The target is a 2'-5' RNA ligase family protein from Mycobacteriales. Its site is a stretch of exposed beta strands, bordered by loops and helices, that offers both backbone hydrogen bonds and nonpolar surface.

Target sequence: MVQSVELLLDEHAEAEVRRQWAVLAAAGIASPRGPGHRPHVTVAVAREIWPRIDRALTGLDFRPLPIRLGGLLVFGARRPILVRSVVVTADLLDLQRRVHAMVEPCPGVPATMRPGAWTPHVTLARRVPPERLGPAITAVAADHDFPAVVVGIRRWDGEARQERVVVGGR

Starting minibinder: SYTLLIKSPDDVYVFFSKDWKPAAIYEDDEDITASASIKDKGKYYEIKLTEISKKLIKIYTHKVKK

Predicted structure:
Amino acid sequence: MVQSVELLLDEHAEAEVRRQWAVLAAAGIASPRGPGHRPHVTVAVAREIWPRIDRALTGLDFRPLPIRLGGLLVFGARRPILVRSVVVTADLLDLQRRVHAMVEPCPGVPATMRPGAWTPHVTLARRVPPERLGPAITAVAADHDFPAVVVGIRRWDGEARQERVVVGGR
Amino acid sequence: SYTLLIKSPDDVYVFFSKDWKPAAIYEDDEDITASASIKDKGKYYEIKLTEISKKLIKIYTHKVKK
């Protein structure tokens, strides 16, 4: 189980991602839904993120950040994850680099979260059976390239399924 | 165009709707279009990226007009 720091999207972009989740579910491609499950962009992951990191996060000079969601990506050959890419910009990379620097001393930070190795994305479905990838992509491929605004930052505890919005709103 | 930040020991797949035909792919400003696999899968385009060792992938697409 891991803990994460995640960017939250404006209401309209969140609704669009949830619509895509629903389209996938209607096509028989769904992940479990539970309390606190929200569209987000993960910017840091660790096995444990120390509580003092929350205070450090409030020290960010955070302002709403325009982003754009783009084409679909698939990660992981054995456990395919279907995601919506986020178009890379200097401001987005700078935000992730700053958050990563705070979290980097925590235990269990994956190499894929390092600046320069991090691929920004919004997850649409996890553990998609390989034979279901074609239908999944077909269901949501036409819905790429839409704007969003990062409006807040949350801490997420995957084991406890608990969120805490630490910067901004939503 | 789409700018992606990808570094992975595994192959990465990128998909575009039929409205956006992929035309060119760059890795850190080097044209890798010839070595990338771009396939028309009927309902979407598939790009397979292999042996990615660098940070930045830029994919240029053409919007397909009716």

At the start, the binder's first strand paired with target V88, and its second with target L72 and V74. Every structure and outcome here was computed, and none was measured. Each round edited the baseline, meaning the best design so far.

## Round 1: Y13V+K43V+K55Y

Binder Y13 shared a backbone hydrogen bond with target V74, K43 rested on target T138, and K55 grazed target G116. Carrying these edits, the binder was predicted to attach much less firmly. It could not be placed reliably on the target, and no single edit could be blamed.

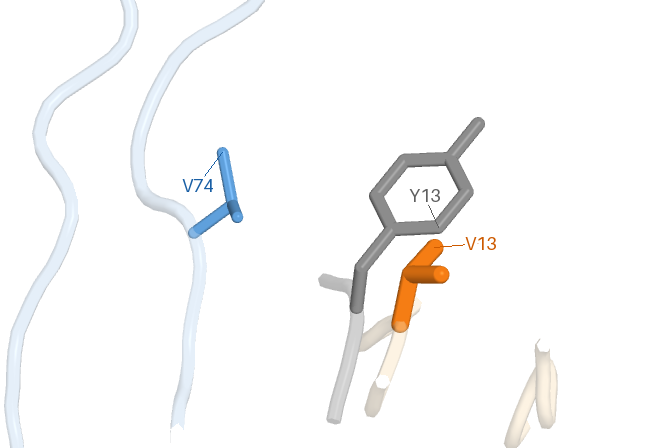
Y13V beside target V74, with the old side chain gray, the new one orange and the target blue. In every panel, a dashed line is a polar contact in that particular model; the description keeps to bonds found in a majority of the models.

## Round 2: Y44Q

Binder loop residue Y44 lay against G134 and I137 on a target helix. Compared with the baseline, Y44Q produced far looser predicted binding. No dependable complex emerged, perhaps because glutamine could not cover that nonpolar patch as a ring did.

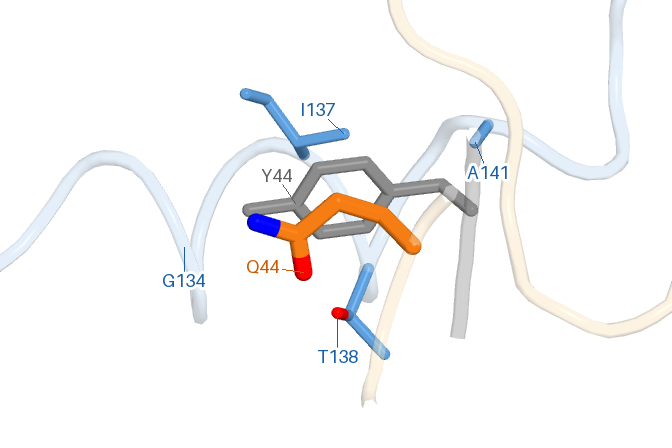
Y44Q with target G134, I137, T138 and A141.

## Round 3: T3S+V14L+K43D

Binder T3 paired with the backbone of target V88, V14 touched target L73, and K43 met target T138. Computed affinity after the edits stood below the baseline's. The binding geometry was uncertain, so contacts could not explain the drop.

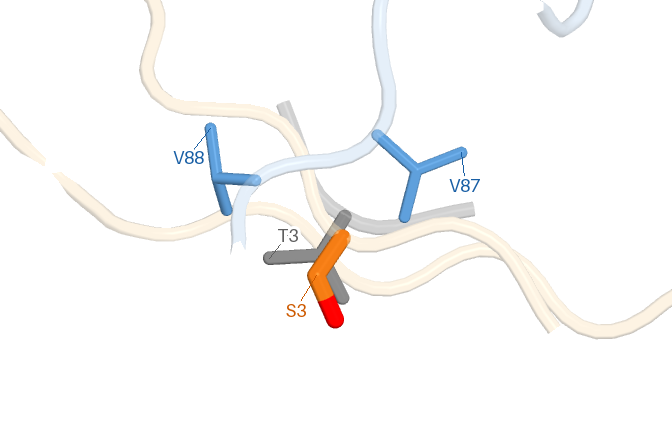
T3S near target V87 and V88.

## Round 4: T3K

Binder T3, on the first strand, held target V88 through its backbone. For T3K, the predicted strength of binding stayed about the same, and the edit was not kept. Lysine made the same hydrogen bond, suggesting that the pairing did not require threonine.

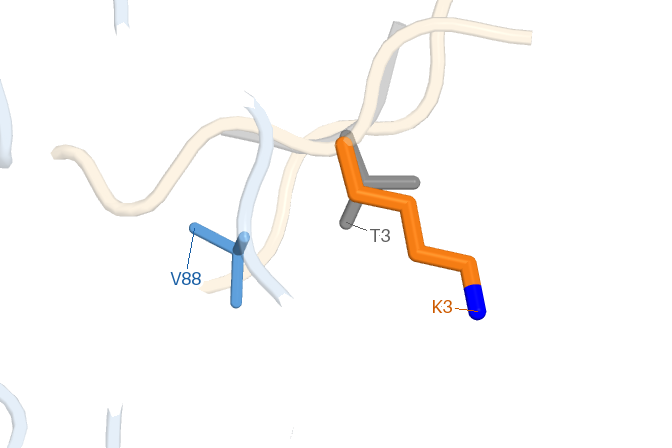
T3K beside target V88.

## Round 5: S17T

Binder S17 sat in a loop against target A141. With S17T present, modelled binding appeared greatly diminished. No reliable placement was found; the extra methyl group may have crowded a close approach or strained the loop.

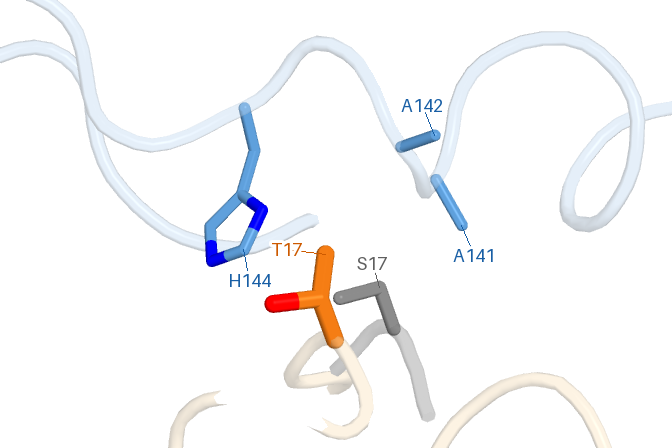
S17T with target A141, A142 and H144.

## Round 6: Y2F+F15W+K43L

Binder Y2 touched target G70, V87 and D145 and hydrogen-bonded to H144. Binder F15 nestled among target L72, V74 and I137, while K43 met target T138. Predicted affinity went sharply down, with no trustworthy complex. The lost hydroxyl and the bulkier ring were plausible causes, but neither was tested alone.

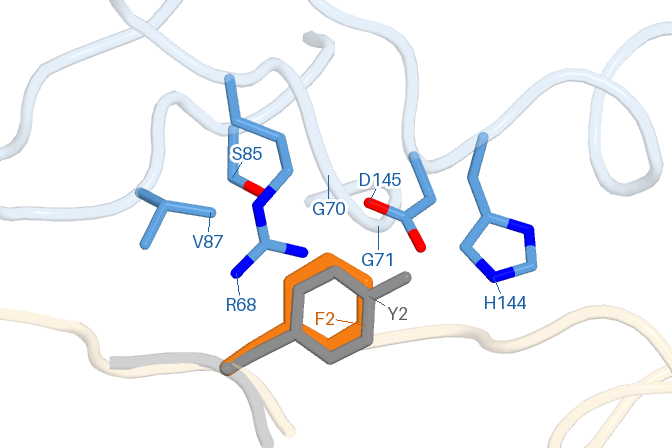
Y2F laid onto the earlier design's pose, near target G70, V87, H144 and D145.

## Round 7: L4A+L5F+F15L

Binder L4 brushed target L73, S85 and V88, L5 leaned on target G116 and W118, and F15 covered target L72, V74 and I137. With these edits, the binder was expected to hold far less firmly. Its position was unresolved. Shrinking two nonpolar side chains while enlarging another may have spoiled the fit of the strands.

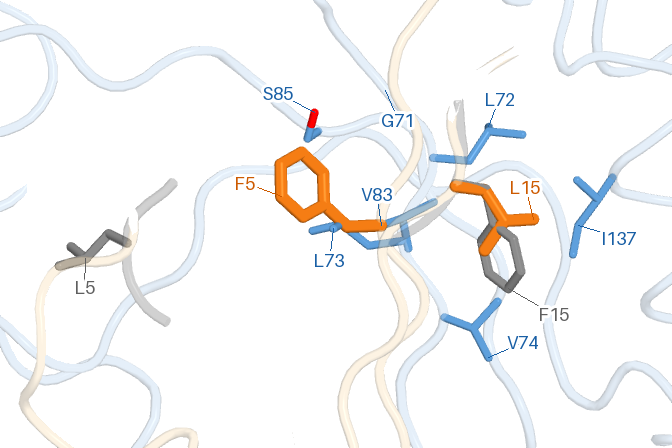
L5F and F15L laid onto the earlier design's pose, with target L72, L73, V74 and I137.

## Round 8: L5Y+V14K+Y44F

Binder L5 contacted target G116 and W118, V14 met target L73, and Y44 met target G134 and I137. Against the baseline, the trio gave much looser computed binding and no credible arrangement. A charge beside target L73 was one possible cause among three changes.

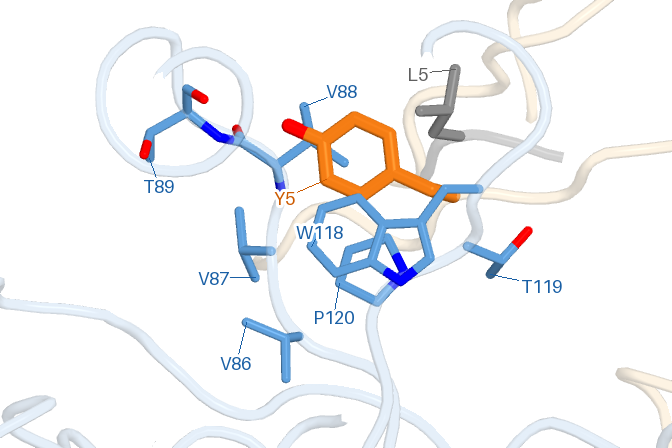
L5Y overlaid on the earlier design's pose, near target V88, W118, T119 and P120.

## Round 9: V14D

Binder V14, on the second strand, sat against target L73. Predicted affinity after V14D fell far below the baseline, still the starting design. No clear binding mode remained. Aspartate is a poor strand former and is costly to bury against leucine, either of which could account for this.

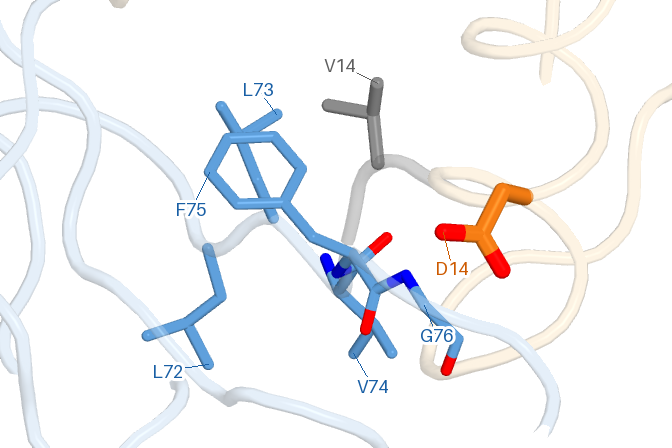
V14D overlaid on the earlier design's pose, beside target L72, L73 and V74.

## Round 10: L5Q

Binder L5, on the first strand, touched target G116 and W118, and its backbone bonded to target T119. For L5Q, the predicted strength of binding grew greatly, and it became the baseline.

Glutamine kept those contacts and added a hydrogen bond to the backbone of target W118, while binder Y44 gained contact with target T138. The amide probably satisfied a polar group on the target loop, which leucine's side chain could not do.

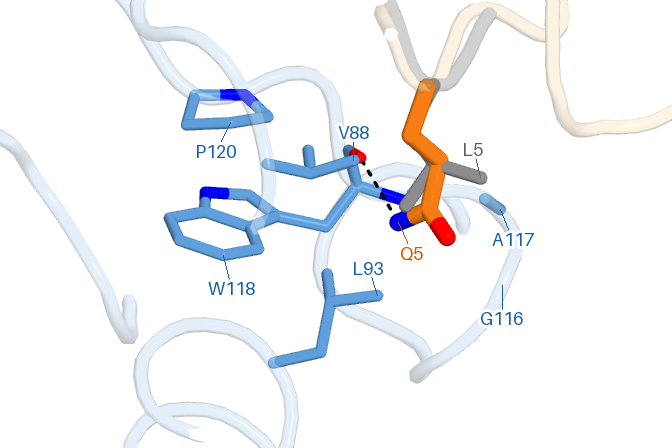
L5Q among target V88, L93, G116 and W118.

## Round 11: Q5M

Binder Q5 lay against target G116 and W118, bonding to the latter's backbone. With methionine there, modelled binding appeared much weaker. M5 kept the packing and even reached target L93, but lost the side-chain hydrogen bond. Extra nonpolar contact apparently could not replace it.

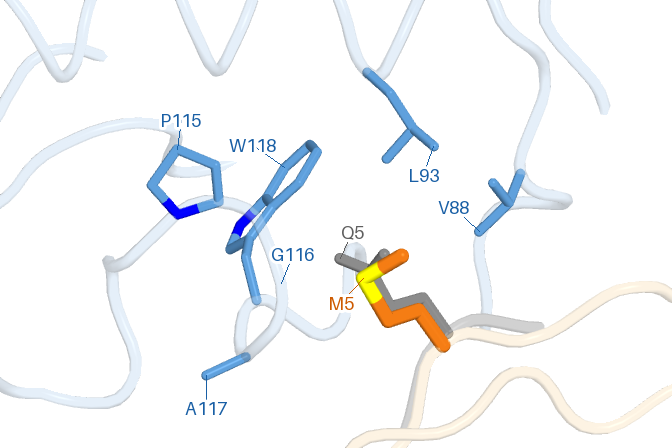
Q5M with target L93, G116 and W118.

## Round 12: K7P+K18P+W20E

In the binder's loops, K7 touched target A117 and K18 had no lasting partner; W20, on the third strand, lay against target H144. Predicted affinity went up, and all three edits entered the baseline.

Binder E20 hydrogen-bonded to target H144 despite the nearby negative charge of target D145. P7 only skimmed the target, and P18 made no steady contact. Binder S17 gained backbone hydrogen bonds to target A141 and H144, and F16 reached target G71, while Y13 lost its bond to target V74. The prolines may have stiffened the loops usefully, though no edit was isolated.

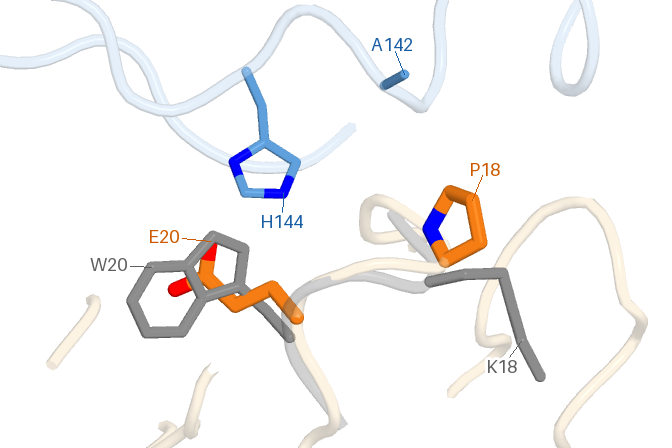
W20E and K18P with target A142 and H144.

## Round 13: S17L+E20Y+K55N

Binder S17 bonded to target A141 and H144, E20 also bonded to that histidine, and K55 touched target G116. Carrying these edits, the binder was predicted to attach much more weakly.

Binder L17 and Y20 both reached target D143 but lost those hydrogen bonds, while N55 stayed on target G116. Binder Y13 regained its bond to target V74. Bulkier residues likely displaced this segment from the histidine.

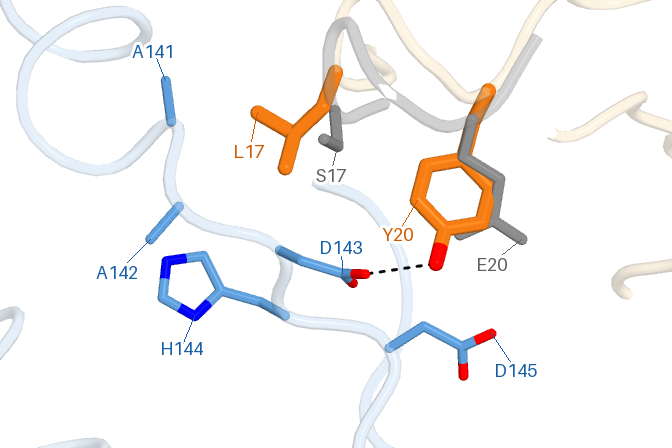
S17L and E20Y along target A141 through D145.

## Round 14: D19N

Binder loop residue D19 had no consistent contact with the target. D19N produced roughly equivalent predicted binding and was not retained. N19 found no partner either. Elsewhere, binder F15 left target V74, F16 left target G71, and E20 lost its bond to target H144, so the contacts did not explain the level result.

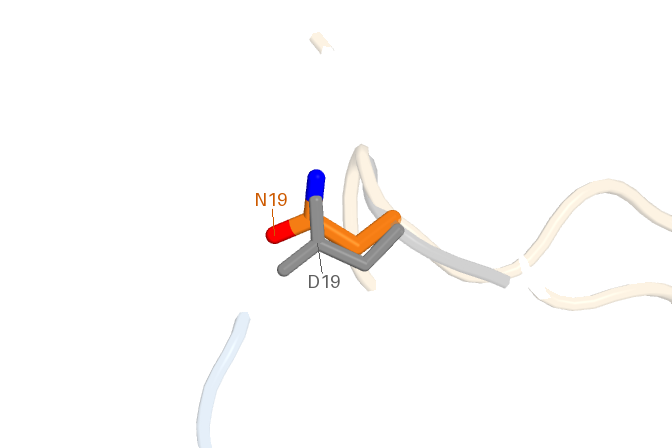
D19N, with no target residue close enough to draw.

## Round 15: Q5L

Binder Q5 still hydrogen-bonded to the backbone of target W118. Computed affinity after Q5L stood below the baseline's. Leucine touched target V88, W118 and P120 but could not make that bond, supporting the inference that this position benefited from a polar tip.

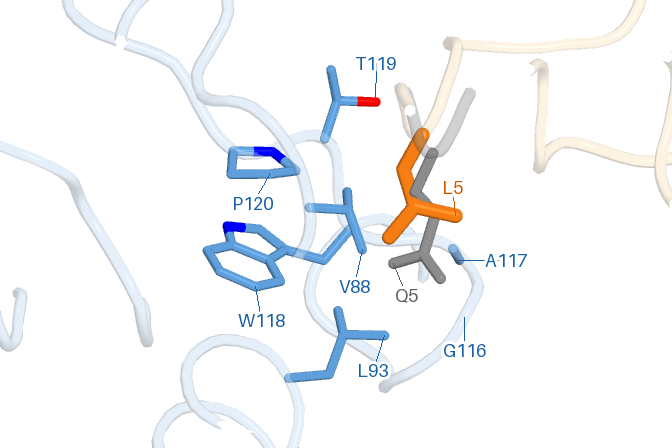
Q5L with target V88, W118, T119 and P120.

## Round 16: S1Y+Y2K+T3S

Binder S1 bonded through its backbone to target R68. Binder Y2 covered target G70 and V87 and bonded to H144 and D145, while T3 paired with target V88. For this variant, the expected strength of binding shrank greatly.

Binder Y1 lost its hold, S3 kept its pairing, and K2 formed a salt bridge with target D145 but gave up the tyrosine's other partners. The charge pair was probably a poor trade, although the other edits may have contributed.

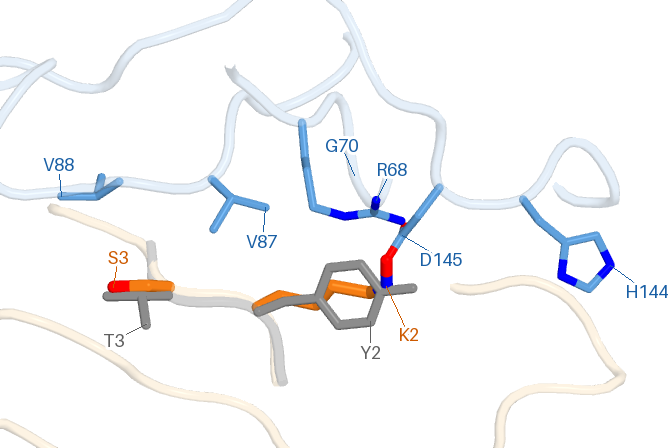
Y2K and T3S with target R68, V87, V88, H144 and D145.

## Round 17: T3I+V12I+Y44L

Binder T3 lay along target V88, V12 grazed target L73, and Y44 rested on target I137. In the presence of these edits, predicted binding appeared severely diminished. No convincing complex was available to explain it, though losing the ring at position 44 echoed round 2.

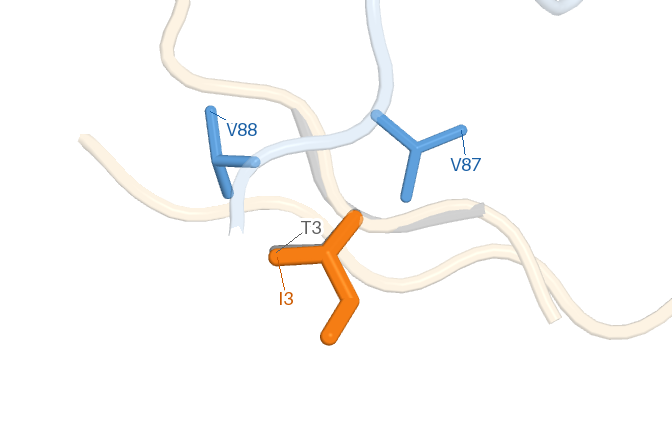
T3I beside target V87 and V88.

## Round 18: T3L+I6L+K55P

Binder T3 paired with target V88, I6 made only glancing contact with target T119, and K55 touched target G116. Predicted affinity rose, and this became the baseline.

Binder L3 kept the pairing, L6 settled onto target L73, and P55 eased away from target G116. Binder Y2 also gained target R68, and L4 gained target S85 and V87. The first strand seemed to seat more snugly, with credit belonging to the set.

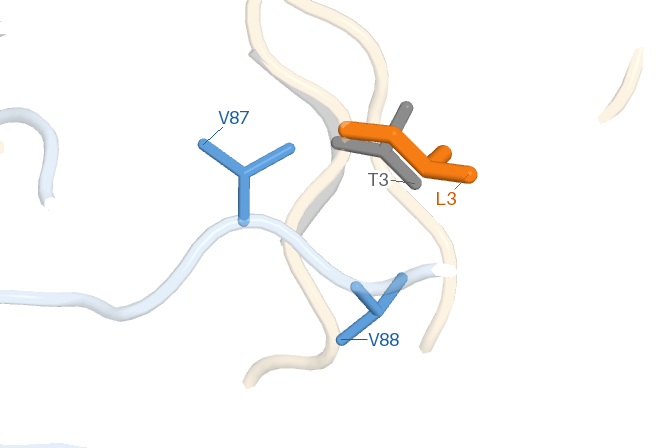
T3L next to target V87 and V88.

## Round 19: Y2N+L4Q+L6Y

Binder Y2 spanned target R68, G70 and V87 and bonded to H144 and D145. Binder L4 met target S85 and V87, and L6 met target L73. With these edits, the binder was predicted to attach far less firmly and could not be positioned with confidence. Making this stretch more polar may have undone its packing.

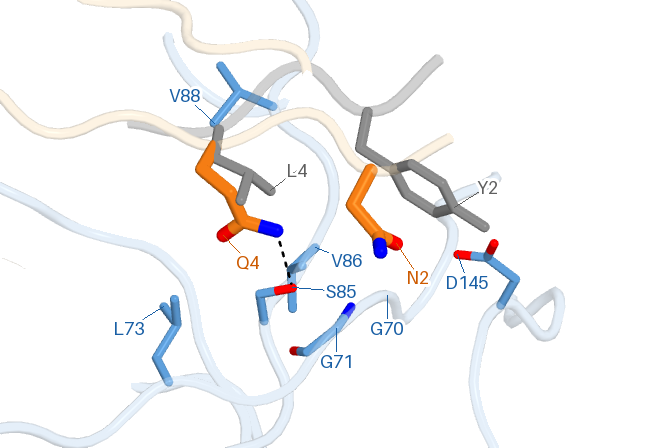
Y2N and L4Q with target G70, L73, S85 and D145.

## What the predictions favor

The best design came from round 18 and carried T3L+L5Q+I6L+K7P+K18P+W20E+K55P. It was predicted to bind far better than the start, with a confidently modelled interface.

Final sequence: SYLLQLPSPDDVYVFFSPDEKPAAIYEDDEDITASASIKDKGKYYEIKLTEISKPLIKIYTHKVKK

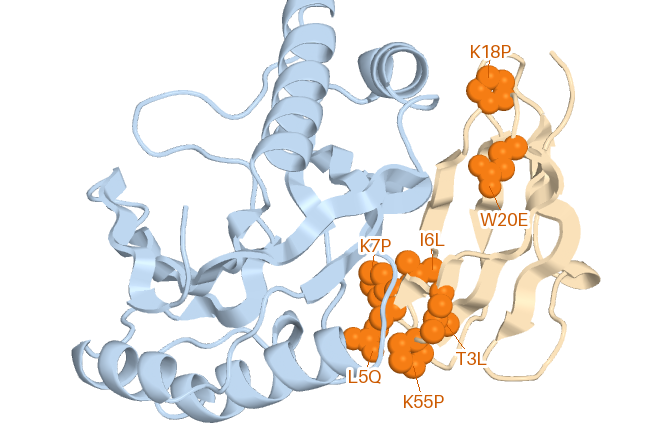
The final complex, target pale blue and binder pale orange, with side chains that differ from the start as orange spheres.

The predictions favored two binder strands bonded to the backbone of target V88 and L72, with glutamine at position 5 reaching the backbone of target W118. That glutamine was the best-supported choice, beating both leucine and methionine in single edits. Single edits also favored valine over aspartate at 14, against target L73; serine over threonine at 17, beside the target's A141 to H144 loop; and tyrosine over glutamine at 44, on target I137.

Less certainly, combined edits favored tyrosine at 2 for packing and for hydrogen bonds to target H144 and D145, phenylalanine at 15 on the nonpolar patch, leucines at 3, 4 and 6, glutamate at 20 facing target H144, and prolines at 7, 18 and 55. The changes to avoid, by these predictions, were charge against target L73, extra bulk at binder position 17, loss of the interface tyrosines at 2 and 44, and trading a well-placed hydrogen bond for more nonpolar contact.